# An antibody Fv against a PemK/MazF family toxin

The target was a type II toxin-antitoxin system PemK/MazF family toxin from Erysipelotrichaceae, possibly a single domain of it.

Target sequence: MISRGDIYYADLGTRYLCEQGGVRPVVILQNNKGNAFGPTTIIAPITSQSKDKRLLPTHMSIHYRHLHQNSMILFEQIRTIDKSRLSDYICHMRKEDIKQMDLIIGVSLGLKGSKSYEL

Starting design: VH: QVQLVQSGAEVKKPGASVKVSCKASGFTYTINGTHWVRQAPGQRLEWMGWILPIGGITIYDAKFQGRVTITRDTSASTAYMELSSLRSEDTAVYYCARYQNVGIGGPVWGQGTLVTVSS VL: DIVMTQSPDSLAVSLGERATINCKSSQSLLTYSGSVIRLAWYQQKPGQPPKLLIYWASTRFSGVPDRFSGSGSGTDFTLTISSLQAEDVAVYYCKQSYDGTTFGGGTKVEIK

Structure prediction before any mutation:
């Protein structure tokens, strides 16, 4: 069973303009009742940032042993994917990182009460 | 029907390299990576590394970083593991393994390849 | 790095009797959000690759007889064979998949 906070490799298909594509790590964002039922899940892509680029408040740097490079989650690129796009499990995010992720998701989606100033 | 078939046993001298192949057949769900695991006589299983079929992304365990190279030939549905600078402690059975899909328990294993390193 | 420790190293059990194998992890294998325990049990017979028995600490893999059961939470896990049969003579390994993959040292089960 896939779980919220899991990191998997996923085949996101052909890149379209600024949207992340190709085979890359993704973090599972969907609640676990949703993950248990139905053919889809909700993810954010992870990219390896090789050069300093303008960081957005929706970007989250992460460091995990089984990710190859400086990894960053792009919470402005949340999307639904079919579970058949998921490949191998990599790891599960640490509790403190999931708490940070929850704050940044609120910023990305414009939720009332999100407090980006305290990231 | 679903199987991973590995190349045959090899005898090598210290300092040489070995390349073991792992051919996949019968997999319906083809995006999962190929893991490499070895087992020295009387010892525990050791995870060595992994490669995705699409994109060729590799991750190696720190113990083998610098000596192991995992590759694949997508058109032949075959993964390869090459271990260089062989030592007597590299004598082991080398296994490939691959999950059939996401969210279901366990991988399919190859039959194993005995690599013997002796002077 | 997550260290996996099995005990005992070997055990001998009479046919039809219960075999109990223990595994400890150096940290919790429970996923924070999912209540999934990233622990598996494998059986390995001489000259064969490992075969999956139990995943997620307690879920039997397809085709595994119900005499095999897994239990535990946190860092302490148990594989139980409720009535040992001749074909169960093997080495048993626990494996974590919470962060990478690490196998335990193995427990050899023999008939007494």

All structures were predicted, and the binding outcomes were computed from them rather than measured. Numbering is sequential along each chain.

The starting antibody laid heavy-chain CDR-H1 along the target's Ser84 to Asp88, while CDR-H2 covered target strand residues Tyr9 and Val23. Light-chain Tyr32 and Tyr98 made backbone hydrogen bonds to target His92 and Tyr89, respectively. Salt bridges joined light-chain Arg38 to target Asp6 and light-chain Asp1 to target Arg65.

## 1. Light-chain position 31

Changing light-chain threonine 31 to serine strengthened predicted binding. Both residues packed against the target's His92 from CDR-L1, so the contacts did not explain the gain, though the methyl group was evidently dispensable. The serine was carried forward.

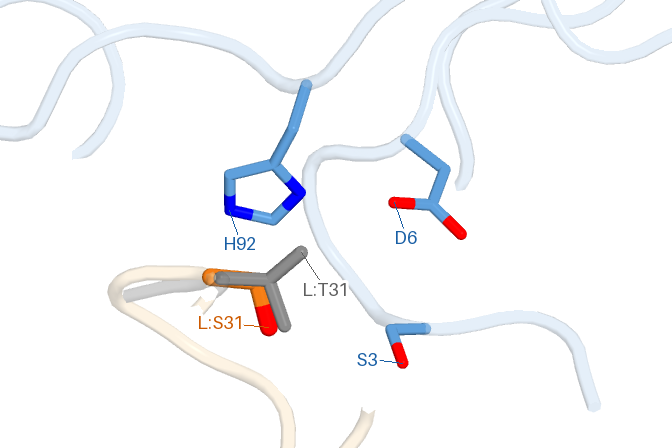
Light-chain threonine 31 to serine near target Ser3, Asp6 and His92, with the old side chain gray, the new one orange and target residues blue. Dashes in these pictures mark polar contacts in a single prediction; the description keeps to bonds found in a majority of the models.

## 2. Heavy-chain position 52

Next to the best design so far, the heavy-chain leucine 52 to isoleucine variant was predicted to bind worse. Either side chain in CDR-H2 rested against the target's Tyr9. Branching closer to the backbone may have fitted the ring less comfortably.

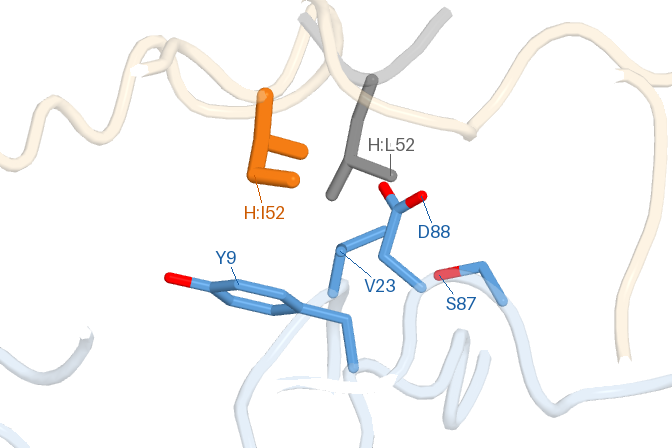
Heavy-chain leucine 52 to isoleucine near target Tyr9 and Val23.

## 3. Heavy-chain positions 33 and 54

The variant combining heavy-chain glycine 33 to threonine and isoleucine 54 to tyrosine bound less tightly in the model. Threonine kept the backbone hydrogen bond to target Asp88 and added side-chain bonding and packing there. Tyrosine, like isoleucine, lay against target Val23. The added contacts did not explain the decline, and neither substitution was retained.

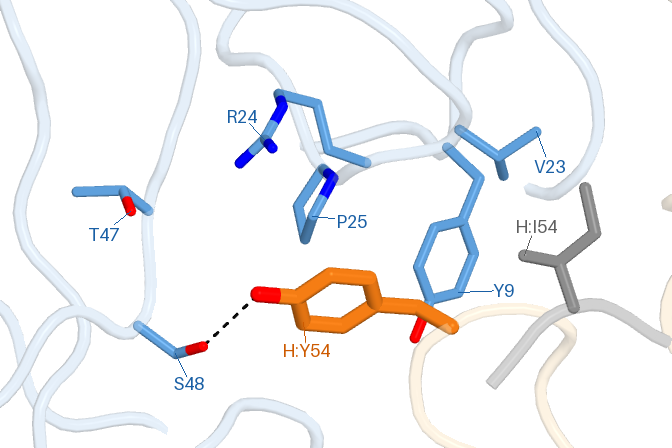
Heavy-chain isoleucine 54 to tyrosine near target Tyr9 and Val23, with the old binder laid onto the new pose.

## 4. Light-chain position 98

On this prediction, light-chain tyrosine 98 to glutamine made binding far weaker. The CDR-L3 tyrosine had packed on target His92 and made a backbone hydrogen bond to target Tyr89. Losing the ring may have removed support, but the variant could not be placed with confidence, leaving its contacts uncertain.

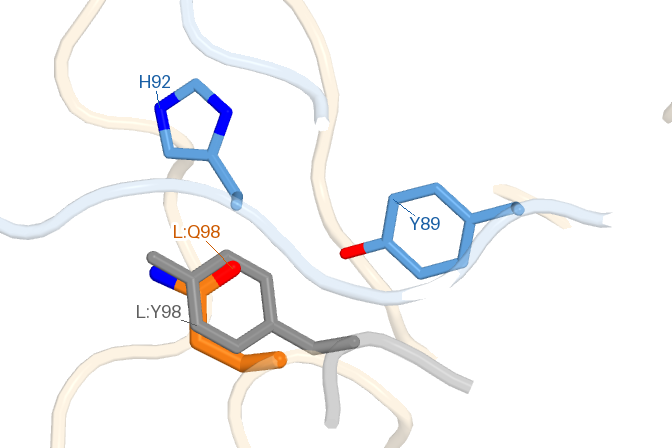
Light-chain tyrosine 98 to glutamine near target Tyr89 and His92.

## 5. Heavy-chain position 54 and light-chain position 33

With heavy-chain isoleucine 54 to lysine and light-chain serine 33 to threonine, the antibody was predicted to bind better. Lysine preserved the packing on target Val23 and added a salt bridge to target Asp11, a natural fit for a hydrocarbon stem with a charged tip. Threonine kept serine's backbone bond to target Asn32, gained a hydrogen bond to the target's Arg4 backbone, and packed against Arg4 and Ile98. Either could have supplied the gain, and both were carried forward.

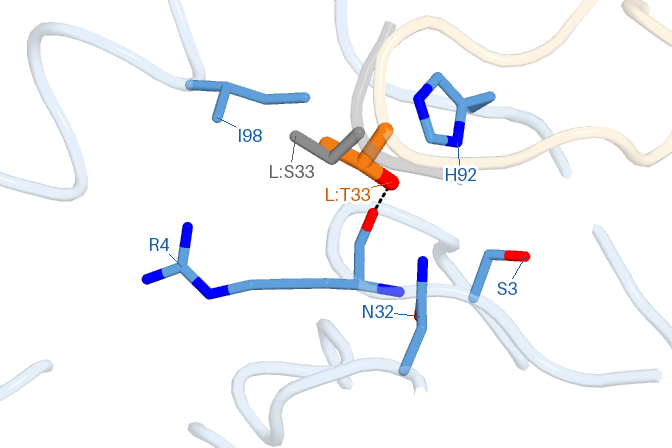
Light-chain serine 33 to threonine near target Arg4, Asn32 and Ile98.

## 6. Light-chain position 99

The light-chain aspartate 99 to glutamate variant had about the same predicted affinity as the best design so far. Both acids only grazed the region around target Arg65, so the extra length apparently offered little. Aspartate stayed.

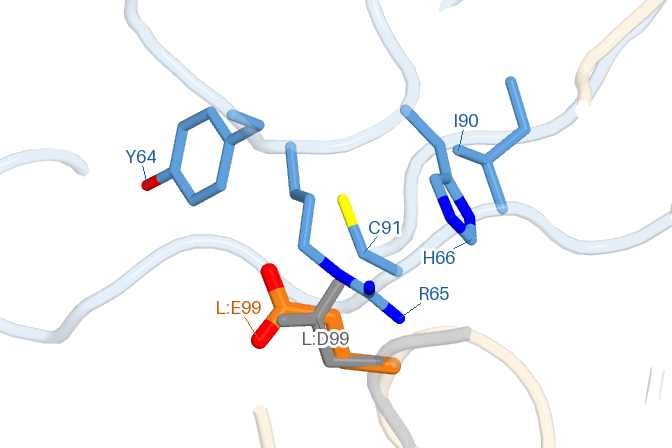
Light-chain aspartate 99 to glutamate near target Tyr64, Arg65 and Ile90.

## 7. Position 99 of both chains

Heavy-chain tyrosine 99 to arginine, together with light-chain aspartate 99 to phenylalanine, greatly weakened predicted binding. The tyrosine had brushed target Asp88, whereas arginine found no steady partner. Phenylalanine stayed marginal and removed a negative charge near target Arg65. Elsewhere, despite new hydrogen bonds from CDR-L1, light-chain Tyr32 lost its bond to target His92 and heavy-chain Val102 left target Tyr8, suggesting a wider disturbance. Both substitutions were dropped.

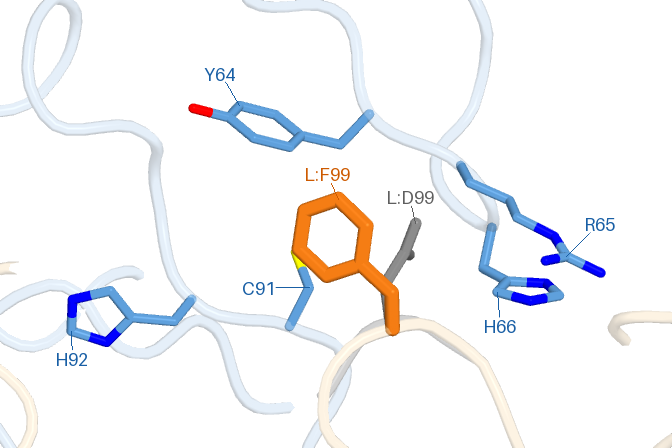
Light-chain aspartate 99 to phenylalanine near target Tyr64, Arg65 and Cys91.

## 8. Heavy-chain positions 32 and 33

Compared with the best design so far, heavy-chain asparagine 32 to leucine with glycine 33 to alanine gave better predicted binding. Leucine traded a hydrogen bond to target Asp88 for packing on Ser87 and Asp88, while alanine kept the backbone bond to Asp88. Heavy-chain His35 lost its bond to that aspartate, and light-chain Thr33 gained one to target His92. Close packing may have mattered more here than additional polar partners. The pair was carried forward, its separate contributions unknown.

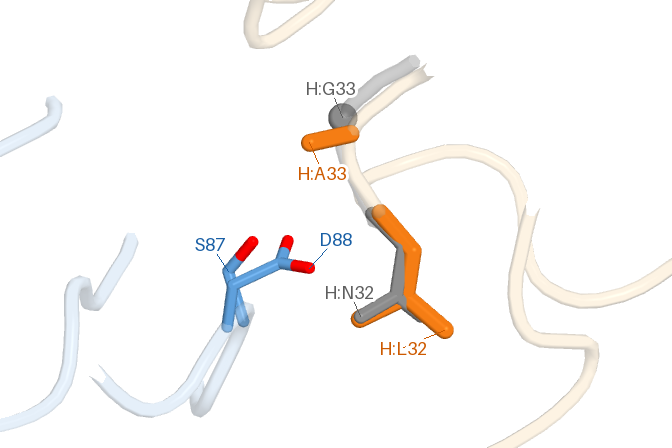
Heavy-chain asparagine 32 to leucine and glycine 33 to alanine near target Ser87 and Asp88.

## 9. Heavy-chain positions 102 and 107

The variant carrying heavy-chain valine 102 to isoleucine and proline 107 to aspartate was predicted to bind less tightly. Valine had packed on target Tyr8 and Leu86, but isoleucine kept only Tyr8. Neither residue at 107 made steady contact, though replacing proline could have altered CDR-H3's shape. Heavy-chain Tyr29 also lost its hold on target Ser84 and Leu86. The pair was discarded.

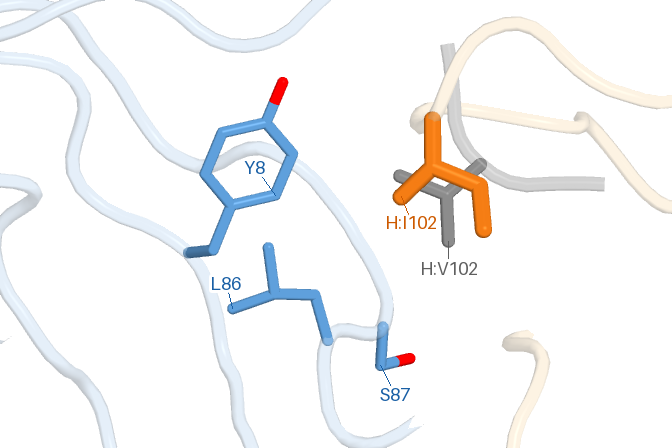
Heavy-chain valine 102 to isoleucine near target Tyr8 and Leu86.

## 10. Heavy-chain positions 31 and 57

In the model, heavy-chain isoleucine 31 to leucine with isoleucine 57 to valine made binding weaker. Leucine remained on target Ser87 but exchanged Arg85 for Asp11. The shorter valine reached target Tyr9 but no longer Val23, and light-chain Thr33 lost its bond to target His92. Either altered fit could have been responsible, and both isoleucines stayed.

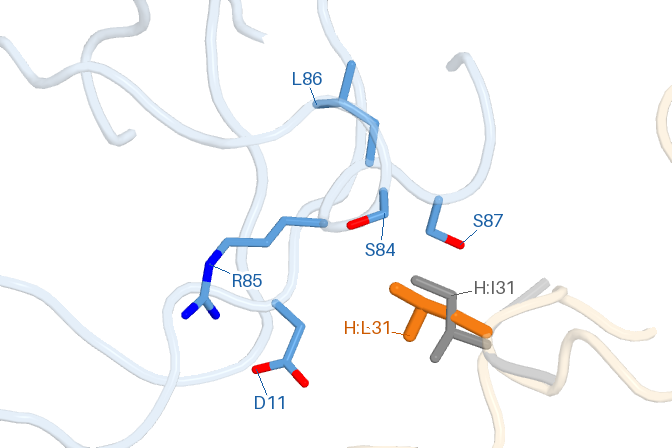
Heavy-chain isoleucine 31 to leucine near target Asp11, Arg85 and Ser87.

## 11. Heavy-chain position 31

The heavy-chain isoleucine 31 to tyrosine variant was predicted to bind far worse than the best design so far. Isoleucine had packed on target Arg85 and Ser87 and made a backbone bond to the latter, whereas tyrosine merely skimmed Ser84 and Ser87. Heavy-chain Tyr29 also lost its bonds to the target backbone. The bulky ring probably unseated this part of CDR-H1.

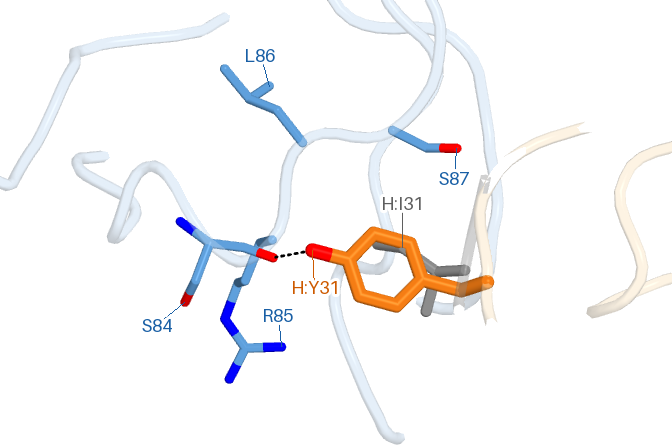
Heavy-chain isoleucine 31 to tyrosine near target Ser84, Arg85 and Ser87.

## 12. Heavy-chain position 106

The heavy-chain glycine 106 to leucine variant bound about as tightly, by prediction, as the best design so far. Neither residue engaged the target steadily, and the loss of heavy-chain Leu32's packing on target Asp88 carried no evident cost. Glycine was kept.

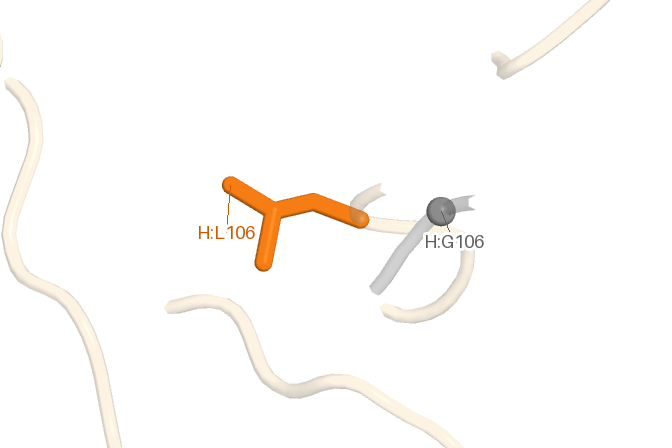
Heavy-chain glycine 106 to leucine, with no target residue close enough to be drawn.

## 13. Heavy-chain position 57

Heavy-chain isoleucine 57 to phenylalanine weakened predicted binding. Isoleucine had spanned target Tyr9 and Val23, but the ring kept only Val23, and light-chain Thr33 lost its bond to target His92. Since valine had kept only Tyr9, isoleucine seemed suited to reaching both, and it remained.

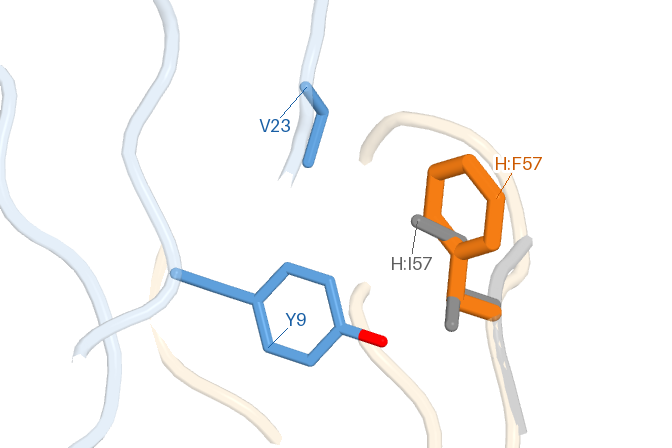
Heavy-chain isoleucine 57 to phenylalanine near target Tyr9 and Val23.

## 14. Heavy-chain position 52 and light-chain position 33

Beside the best design so far, the variant with heavy-chain leucine 52 to valine and light-chain threonine 33 to isoleucine was predicted to bind far worse. Valine largely withdrew from target Tyr9. Isoleucine packed on target Arg4 and Ile98 but, lacking a hydroxyl, gave up the bonds to the Arg4 backbone and His92. Light-chain Asp99 also lost the salt bridge and backbone bond it had by then formed with target Arg65. Either substitution could have contributed, and neither was kept.

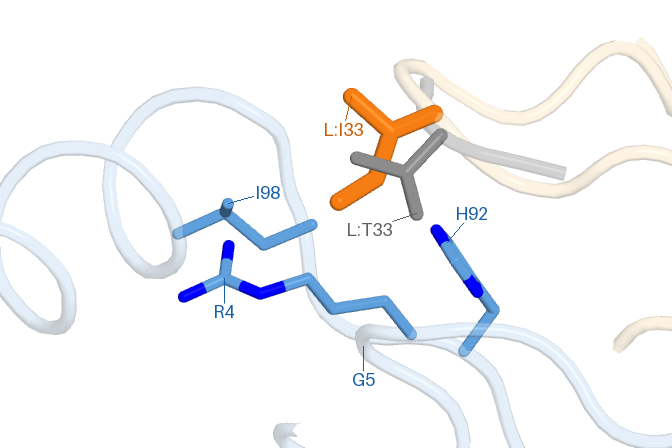
Light-chain threonine 33 to isoleucine near target Arg4, His92 and Ile98.

## 15. Heavy-chain position 32 and light-chain position 98

The variant pairing heavy-chain leucine 32 to histidine with light-chain tyrosine 98 to glutamine had lower predicted affinity. Histidine replaced packing on target Ser87 and Asp88 with a hydrogen bond to Asp88. Glutamine exchanged tyrosine's contacts for a backbone bond to target His92. Heavy-chain Asp61 gained a salt bridge to target Arg65, but heavy-chain Tyr29 lost target Ser84 and Leu86. The new polar contacts apparently did not repay the losses, and the pair was dropped.

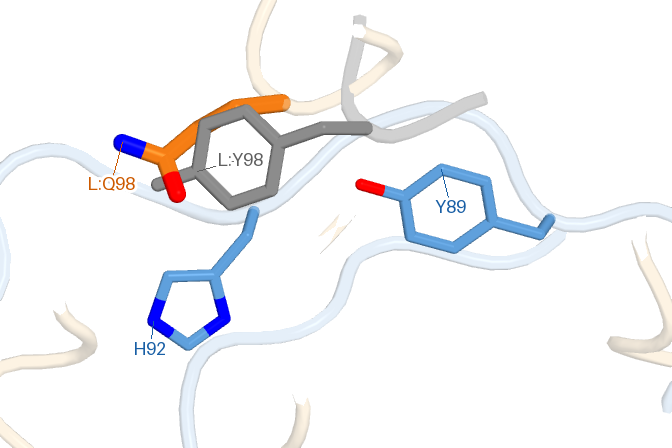
Light-chain tyrosine 98 to glutamine near target Tyr89 and His92.

## 16. Position 33 of both chains

On this prediction, heavy-chain alanine 33 to serine with light-chain threonine 33 to isoleucine made binding much weaker. Serine added a hydrogen bond to target Asp88, but neighboring heavy-chain Leu32 lost its packing. Isoleucine again forfeited the bonds to target Arg4 and His92. Its presence in another steep decline suggested that threonine's hydroxyl mattered, although this substitution was never tested alone. Neither change was retained.

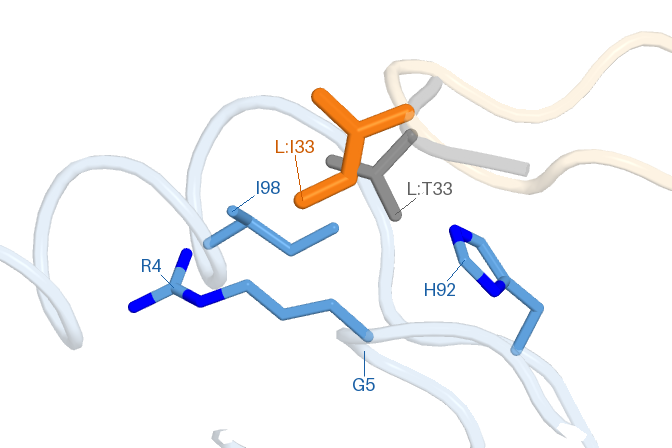
Light-chain threonine 33 to isoleucine near target Arg4, His92 and Ile98.

## 17. Heavy-chain position 52 and light-chain position 98

Against the best design so far, heavy-chain leucine 52 to phenylalanine with light-chain tyrosine 98 to alanine gave worse predicted binding. Phenylalanine kept target Tyr9 and reached Asp88, which heavy-chain Leu32 no longer packed against. Alanine preserved the backbone bond to target Tyr89 but lost the packing on His92. Crowding at one site or a gap at the other could explain the result, and both were discarded.

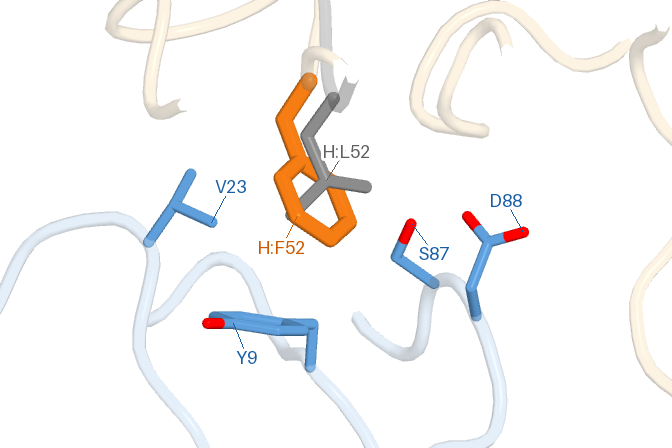
Heavy-chain leucine 52 to phenylalanine near target Tyr9 and Asp88.

## What the target favors

The best design overall was variant 8, which combined heavy-chain Leu32, Ala33 and Lys54 with light-chain Ser31 and Thr33. It was predicted to bind far better than the starting design, with a confidently modelled interface.

Final design: VH: QVQLVQSGAEVKKPGASVKVSCKASGFTYTILATHWVRQAPGQRLEWMGWILPKGGITIYDAKFQGRVTITRDTSASTAYMELSSLRSEDTAVYYCARYQNVGIGGPVWGQGTLVTVSS VL: DIVMTQSPDSLAVSLGERATINCKSSQSLLSYTGSVIRLAWYQQKPGQPPKLLIYWASTRFSGVPDRFSGSGSGTDFTLTISSLQAEDVAVYYCKQSYDGTTFGGGTKVEIK

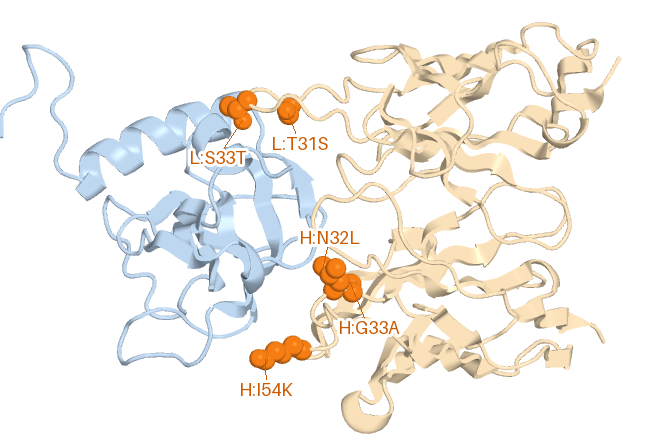
The whole final complex, with the target pale blue, the binder pale orange and side chains that differ from the start as orange spheres.

Along the target's Ser84 to Asp88, the predictions favored hydrogen bonds involving the backbone, supported by close packing from heavy-chain Tyr29, Ile31, Leu32 and Ala33. Over target Tyr9 and Val23 they favored aliphatic side chains of particular shape, heavy-chain Leu52 and Ile57, with Lys54 reaching target Asp11. Heavy-chain Val102 covered target Tyr8 and Leu86.

Around target His92, they favored the ring of light-chain Tyr98 and the small hydroxyl-bearing light-chain Ser31 and Thr33, alongside the unchanged Tyr32. Light-chain Arg38 supplied a complementary charge for target Asp6, as light-chain Asp1 and Asp99 did for target Arg65.

The predictions argued against aromatic bulk at heavy-chain 31 or 57, isoleucine at heavy-chain 52, and removal of the ring at light-chain 98. More tentatively, since the evidence came from paired substitutions, they disfavored losing the hydroxyl at light-chain 33 or adding polar side chains at heavy-chain 32 and 33 to bond with target Asp88.